Student: The target is a GNAT family N-acetyltransferase from Kurthia, with this sequence: MKISQLTTESVEQAARLLNEYRVTFHQPTDLPLARWFVKERLKQDESIVFLAWLGEEAVGFVQLYPIFSTISLKRAYILNDLYVAKEARKYGAATQLIEACYTYAKAHNARFVALETGTENDNAQKLYEKMGFIEETDVMHLIKYFDEHESPSPNVVIKT

The starting design is a 63-residue minibinder: SEREVRADARVPERRGGRATVLFVLYNEADEYFGDGTVETPEAELESFDYLAAAREVLARVLQ

Folding the sequences together gives this model.
Amino acid sequence: MKISQLTTESVEQAARLLNEYRVTFHQPTDLPLARWFVKERLKQDESIVFLAWLGEEAVGFVQLYPIFSTISLKRAYILNDLYVAKEARKYGAATQLIEACYTYAKAHNARFVALETGTENDNAQKLYEKMGFIEETDVMHLIKYFDEHESPSPNVVIKT
Amino acid sequence: SEREVRADARVPERRGGRATVLFVLYNEADEYFGDGTVETPEAELESFDYLAAAREVLARVLQ
């Protein structure tokens, strides 16, 4: 299994995988929006993505979002997304993707890589424990949601 | 005009005083045909000419 960092040449493969990943969270398929999202994060240098390859097929990805540790005055990273296509499971892709994140974070002198996972996702929790993640128990996770202020998106018809 | 192309627009981002408008194009069989973006000042979004921008995106896709 080969791991590589996202480039402009692999945006399409990352977009397909991100679209599949979103469907597992009951989101509608929207490849154009996924492609735009991947391209924009790459253009703005706002995320780091690694792809796992089985031969010439991209079969998994991981996405880090940069943050900072104010207490330590260092960079840090959130491992926000990890996805491996069903047909590529049991080849160690998830482990290799996480290891690529560690290599990247260490190369950038990061304080930590952190993540959140569902309390009922036993398999993911066991993987993360094996990979050296530890549970933080002395914090509350608090979220403020804002209303969505979306105008109707128009549809237009072009006659050629 | 012998063909129709349907363009669905959305605004995935507004940042730095600018808005991004994403167009997704479908052929007469409702099949994906292409996509593209047009940027505009956010202040001009309420008067944005969606038809003209969709034509621009279509021209890019057909090249």

Where does it sit?

Tutor: Its first strand pairs with the target's C-terminal strand, around P154 to T160, and its helix rests against that same stretch. Its sheet also covers a helical patch containing target P32, L33, R35 and W36. The structures are computed, so every effect on binding is a prediction rather than a measurement.

Student: Will the target be bound less tightly after the binder substitution R15M?

Tutor: No, about equally tightly, by prediction. Binder R15 forms a salt bridge with target E46 and touches Q44, but lies near the target's positive R41. Methionine makes no lasting contact. Perhaps the lost attraction and lost repulsion cancel. The starting design stays.

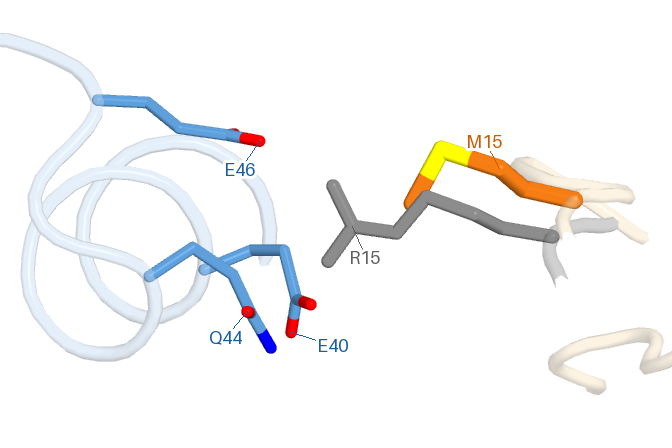
R15M near target E40, Q44 and E46, with the old side chain gray, the new one orange and target residues blue. In every panel, a dashed line is a polar contact in that particular model; the text follows the consensus of the predictions, so the two can differ.

Student: What is the net effect of D8N?

Tutor: A predicted gain in binding, making this mutant the best design so far. On the binder's first strand, D8 only grazes target P154 and N155. Asparagine hydrogen-bonds to target S153, and binder R6 gains a hydrogen bond to target N155. Shedding the negative charge may help this stretch settle against the target.

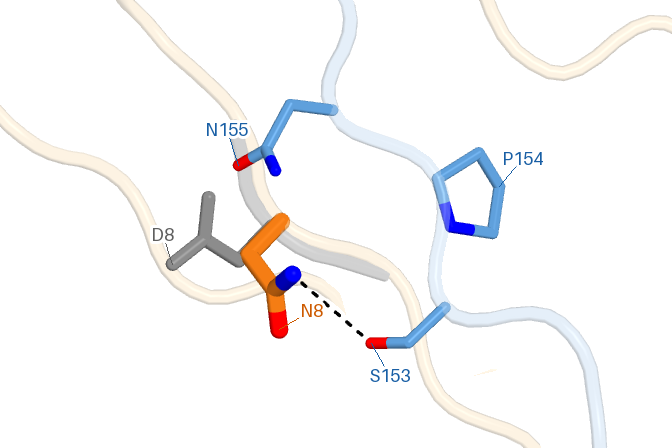
D8N beside target S153, P154 and N155.

Student: If L22A, Y32L and R55L were the only differences from that design, would binding remain the same?

Tutor: No, it is predicted to decrease, so they are dropped. Alanine loses binder L22's contact with target L33. Leucine at 32 still meets target P32 but cannot hydrogen-bond to R35, while leucine at 55 still meets target I158. The losses plausibly outweigh new contacts elsewhere, though no single substitution can be blamed.

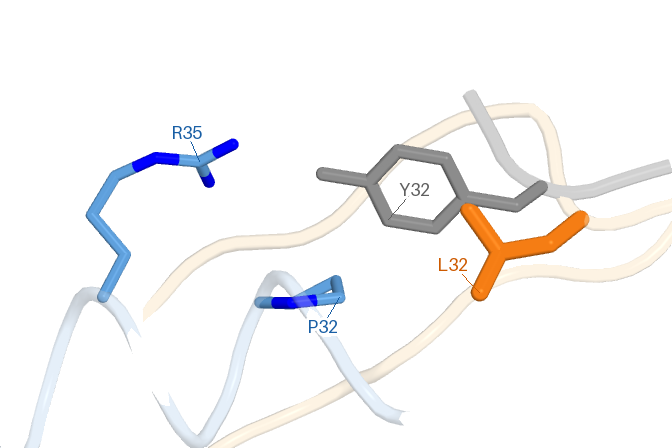
Y32L beside target P32 and R35.

Student: Will E13S loosen binding?

Tutor: No, modelled binding is about as tight, and E13 stays. Serine still lies against target W36, giving up both a salt bridge to target R41 and an unfavorable approach to E40. Those changes may offset each other.

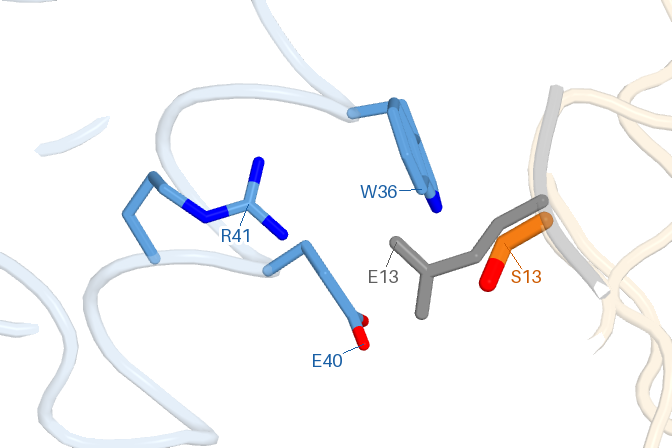
E13S with target W36, E40 and R41.

Student: What is the net effect of S1L, E4L and R15Y?

Tutor: A large predicted loss, so none is kept. Beforehand, binder S1 has no stable contact, E4 rests on target V157 and K159, and binder R15 pairs with target E46. The mutant cannot be placed reliably on the target, so its contacts cannot explain the loss.

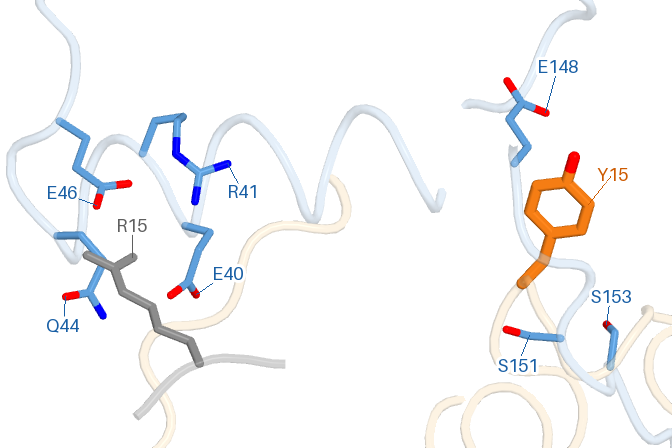
R15Y laid onto the earlier design's pose, near target E40, R41, Q44 and E46.

Student: With only R3E, R10Q and E39A changed, would binding hold steady?

Tutor: No, it is predicted to fall sharply, and the mutant is set aside. Binder position 3 keeps its backbone bond to target T160, and alanine at 39 loses only a glancing touch on target K43. Glutamine at 10, however, loses the salt bridge to target D30. The binder also shifts, and its N8 lets go of target S153. The lost bridge is a likely contributor, though it is not isolated here.

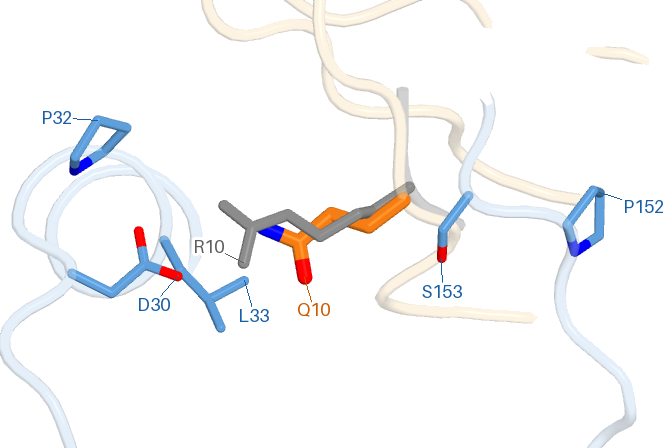
R10Q near target D30, P32, L33, P152 and S153.

Student: Will the target be held less tightly after N8R, E13D and Y32H?

Tutor: No, about equally tightly in the prediction, so nothing is carried forward. Arginine at 8 trades the hydrogen bond to target S153 for packing against N155. Aspartate at 13 keeps target W36 but loses R41, and histidine at 32 keeps target P32 but loses R35. A salt bridge from binder E4 to target K159 may compensate.

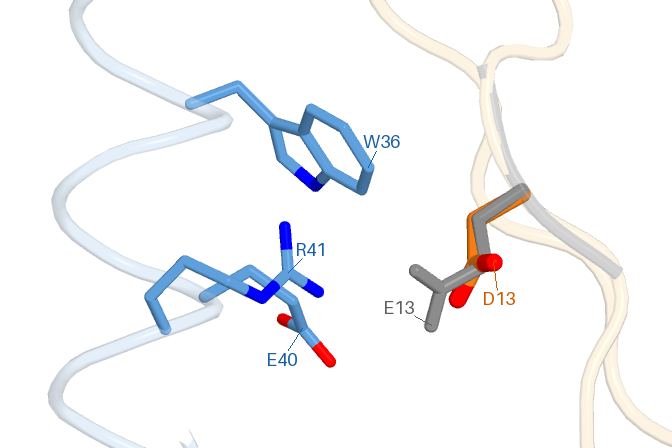
E13D with target W36, E40 and R41.

Student: What does A7E do to binding overall?

Tutor: It brings a predicted loss, so alanine stays. Binder A7 shares a backbone hydrogen bond with target V156, in the middle of the paired strands. Glutamate loses it and merely brushes target P154 and N155, while binder R6 and N8 lose their hydrogen bonds too. A larger, charged side chain seems to disturb the pairing.

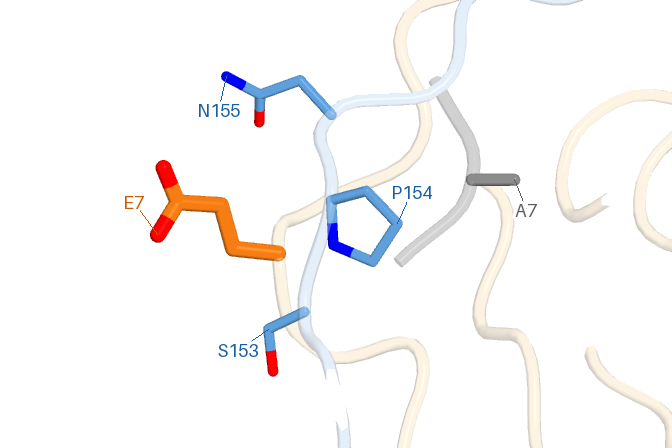
A7E near target S153, P154 and N155, with the old binder laid onto the new pose.

Student: If T20W, Y32F and Y50V were the only changes, would binding remain the same?

Tutor: Yes, it is expected to stay about level, and they are not adopted. Binder position 20 moves its contact from target W36 to E40, and position 50 from target P154 to V156. Phenylalanine at 32 still covers target P32 but lacks the hydroxyl that bonds to R35. Binder T37 now touches target W36, so packing appears to be redistributed.

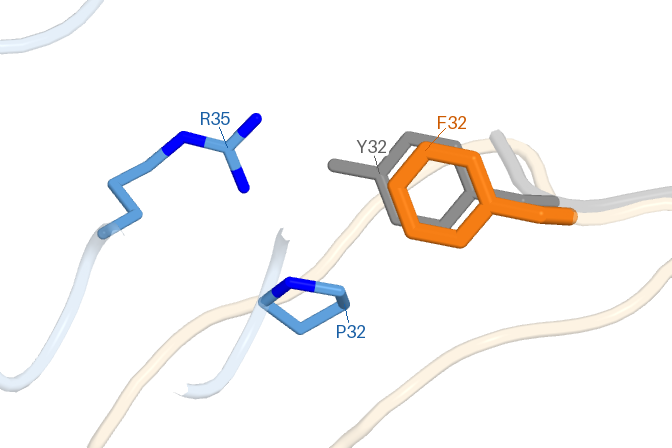
Y32F beside target P32 and R35.

Student: Will P12V with A29R weaken the hold on the target?

Tutor: No, the predicted hold is tighter, and this becomes the best design so far. Binder P12 touches target W36, whereas valine reaches both L33 and W36. Binder L22 also gains target P32, though binder T20 leaves W36. Neither residue at loop position 29 makes a lasting contact. Valine suits strands and nonpolar patches, so it is the likelier cause, but the pair is not separated.

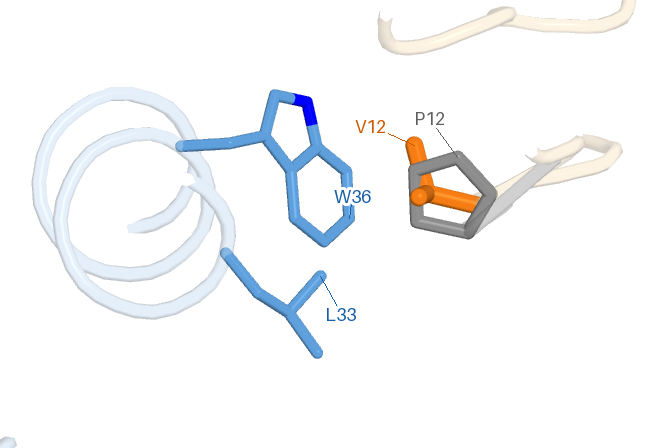
P12V beside target L33 and W36.

Student: What is the net effect of adding E4K, E13V and Y50F?

Tutor: A large loss in computed binding, so they are discarded. Lysine at 4 still lies on target V157 and K159, now placing like charges together. Valine at 13 keeps target W36 but loses the R41 bridge, and phenylalanine at 50 keeps target P154. Binder V12 and L22 lose their newly gained contacts. Charge and loosened packing may both contribute.

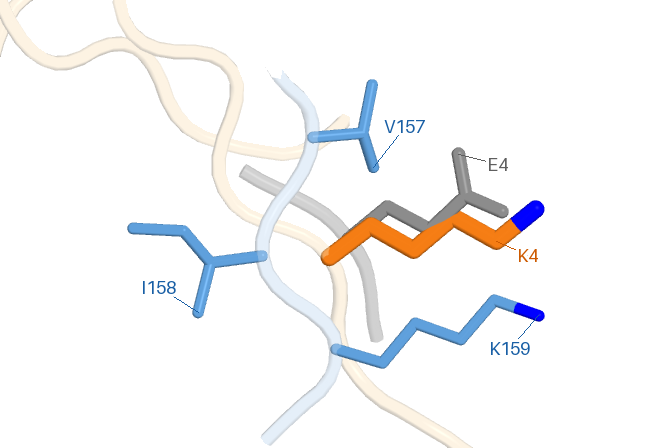
E4K beside target V157, I158 and K159.

Student: Would binding be unchanged with just E13D, R15Y and L62E?

Tutor: No, it is predicted to increase, giving a new best design so far. The shorter aspartate stays on target W36 and near E40, without bridging to R41. Tyrosine gives up binder R15's links to target E40, Q44 and E46, but also removes a positive charge near R41. Binder position 62 stays off the interface, and binder T20 regains target W36. With several attractions lost, the contacts do not readily explain the gain.

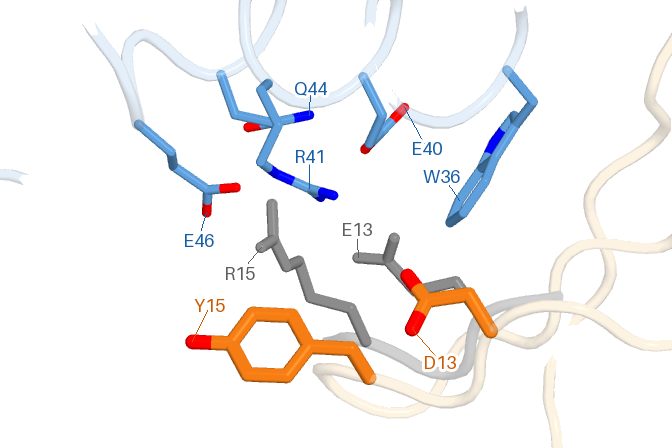
E13D and R15Y with target W36, E40, R41, Q44 and E46.

Student: Will the target be bound less tightly after R3Q, R14M and Y50H?

Tutor: No, predicted binding is about equal, and the best design so far stands. Glutamine keeps the backbone bond to target T160, and histidine replaces tyrosine against target P154. Methionine loses binder R14's hydrogen bond to target S151, which suggests that bond is dispensable.

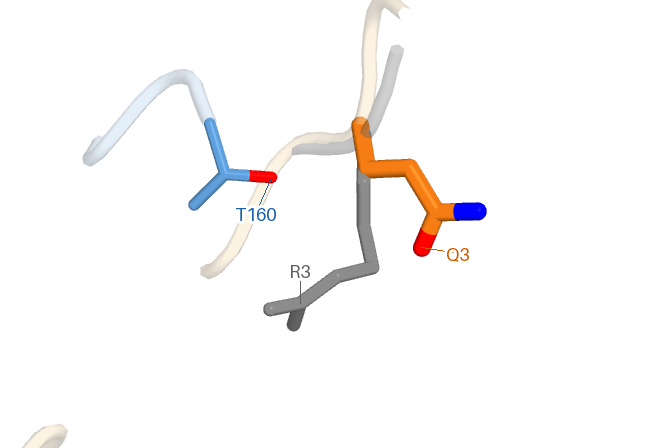
R3Q beside target T160.

Student: On balance, what comes of R10F with L22I?

Tutor: A large predicted loss, so neither is kept. Phenylalanine rests on target S153 in place of bridging to D30, and isoleucine keeps target P32 but loses L33. Binder R6 and N8 also release target N155. Either substitution could be responsible, since both give up contacts around the helical patch.

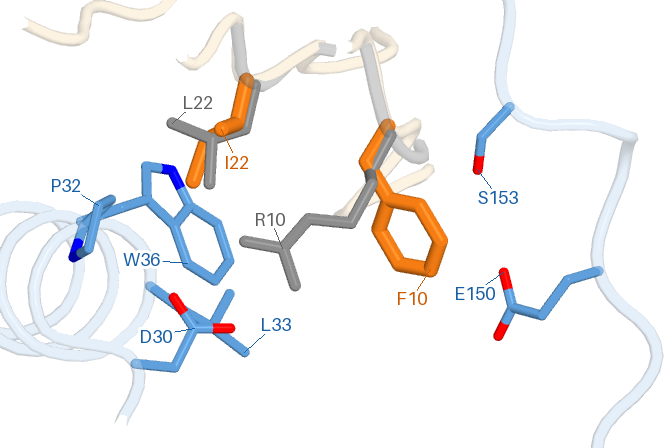
L22I and R10F with target D30, P32, L33, W36, E150 and S153.

Student: If E4P were the only difference, would binding remain the same?

Tutor: Yes, roughly, according to the prediction, and E4 stays. Proline loses the packing on target V157 and K159 and the salt bridge to K159. Neighboring binder R3 also loses its backbone bond to target T160. This end of the pairing seems able to fray at little cost.

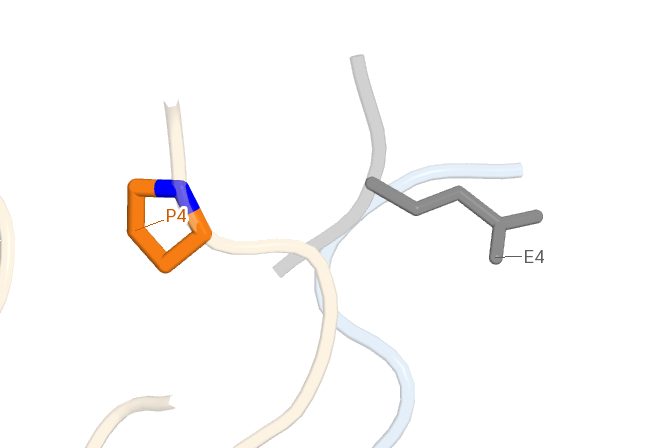
E4P, with the old binder laid onto the new pose.

Student: Will R3E and N8G make binding less tight?

Tutor: No, it is modelled as about equally tight, and they are not carried forward. Glutamate keeps the backbone pairing with target T160 and adds another hydrogen bond there. Glycine loses binder N8's hydrogen bond, which in this design goes to target N155. That hints that D8N helps more by removing aspartate than by supplying a particular bond.

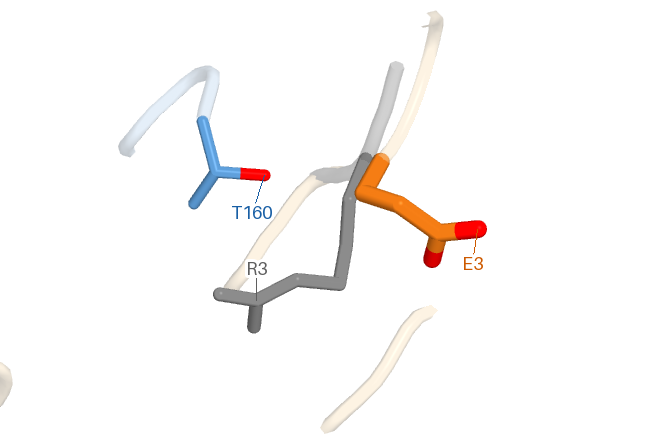
R3E beside target T160.

Student: What is the net effect of D13R?

Tutor: A loss in predicted binding, so aspartate stays. Arginine keeps target W36 and turns the repulsion with E40 into a salt bridge, but it approaches the target's positive R41, and binder T20 loses W36. Those costs may outweigh the new bridge.

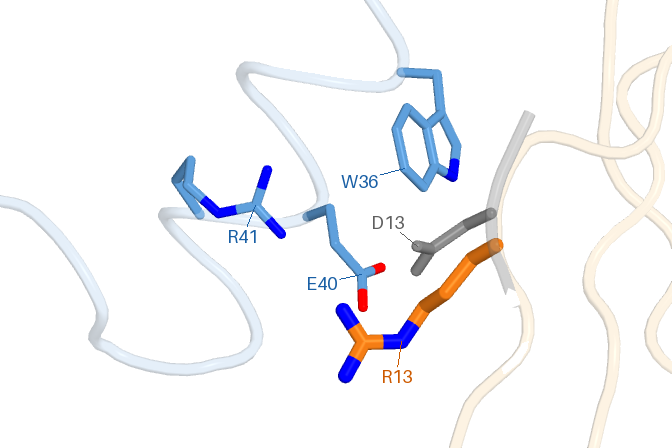
D13R with target W36, E40 and R41.

Student: With R3W and R10E alone, would binding stay the same?

Tutor: No, it is expected to decrease, and both are dropped. Tryptophan preserves the backbone bond to target T160, but glutamate at 10 cannot pair with the target's negative D30 and makes no stable contact. Since binder position 3 tolerates other replacements, the charge reversal at 10 is the likelier cause.

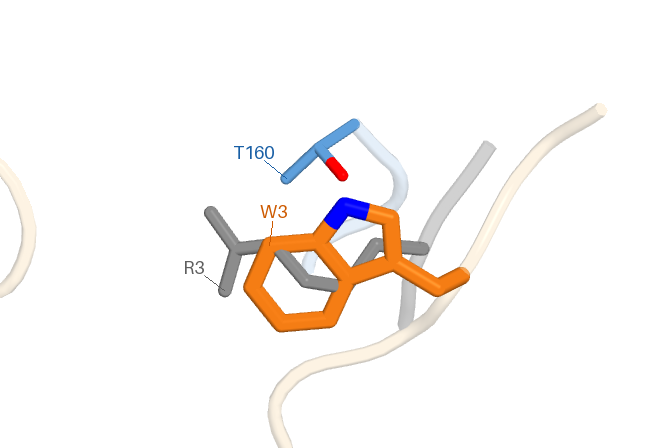
R3W beside target T160.

Student: Which design is best overall?

Tutor: The one carrying D8N, P12V, E13D, R15Y, A29R and L62E. It is predicted to bind far better than the start, with a confidently modelled interface: SEREVRANARVVDRYGGRATVLFVLYNERDEYFGDGTVETPEAELESFDYLAAAREVLARVEQ

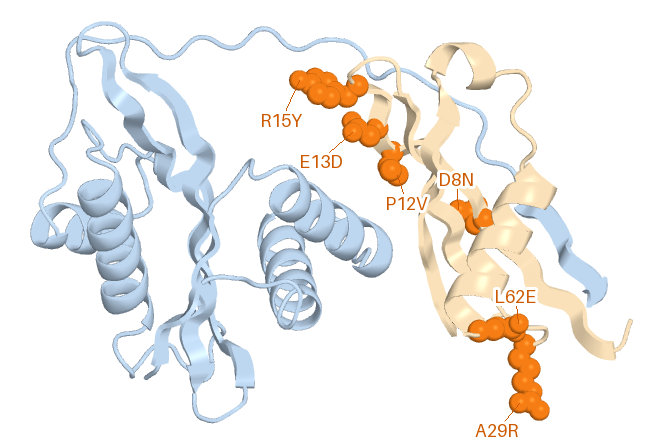
The final complex, with the target pale blue, the binder pale orange and side chains that differ from the start as orange spheres.

Student: So what does this target want from a binder?

Tutor: The predictions favor a strand paired with its C-terminal stretch, joining the backbones of binder V5, A7 and A9 to target I158, V156 and P154. Small alanine is preferred to glutamate at binder position 7, and asparagine to aspartate at 8, while position 3 is permissive. The binder helix backs this up, with Y50 on target P154 and binder A54, R55 and L58 on target I158.

At the helical patch, they favor nonpolar side chains at binder positions 12, 22 and 24, covering target P32, L33 and W36. Arginine at binder position 10 should face target D30: every mutant replacing it fares worse, although each carries other substitutions too.

They argue against shrinking binder L22 or putting arginine at binder position 13. Salt bridges to the target's mixed cluster of E40, R41 and E46 appear to offer little, so the predictions favor protecting the central strand pairing, the nonpolar packing and the bridge to target D30 first.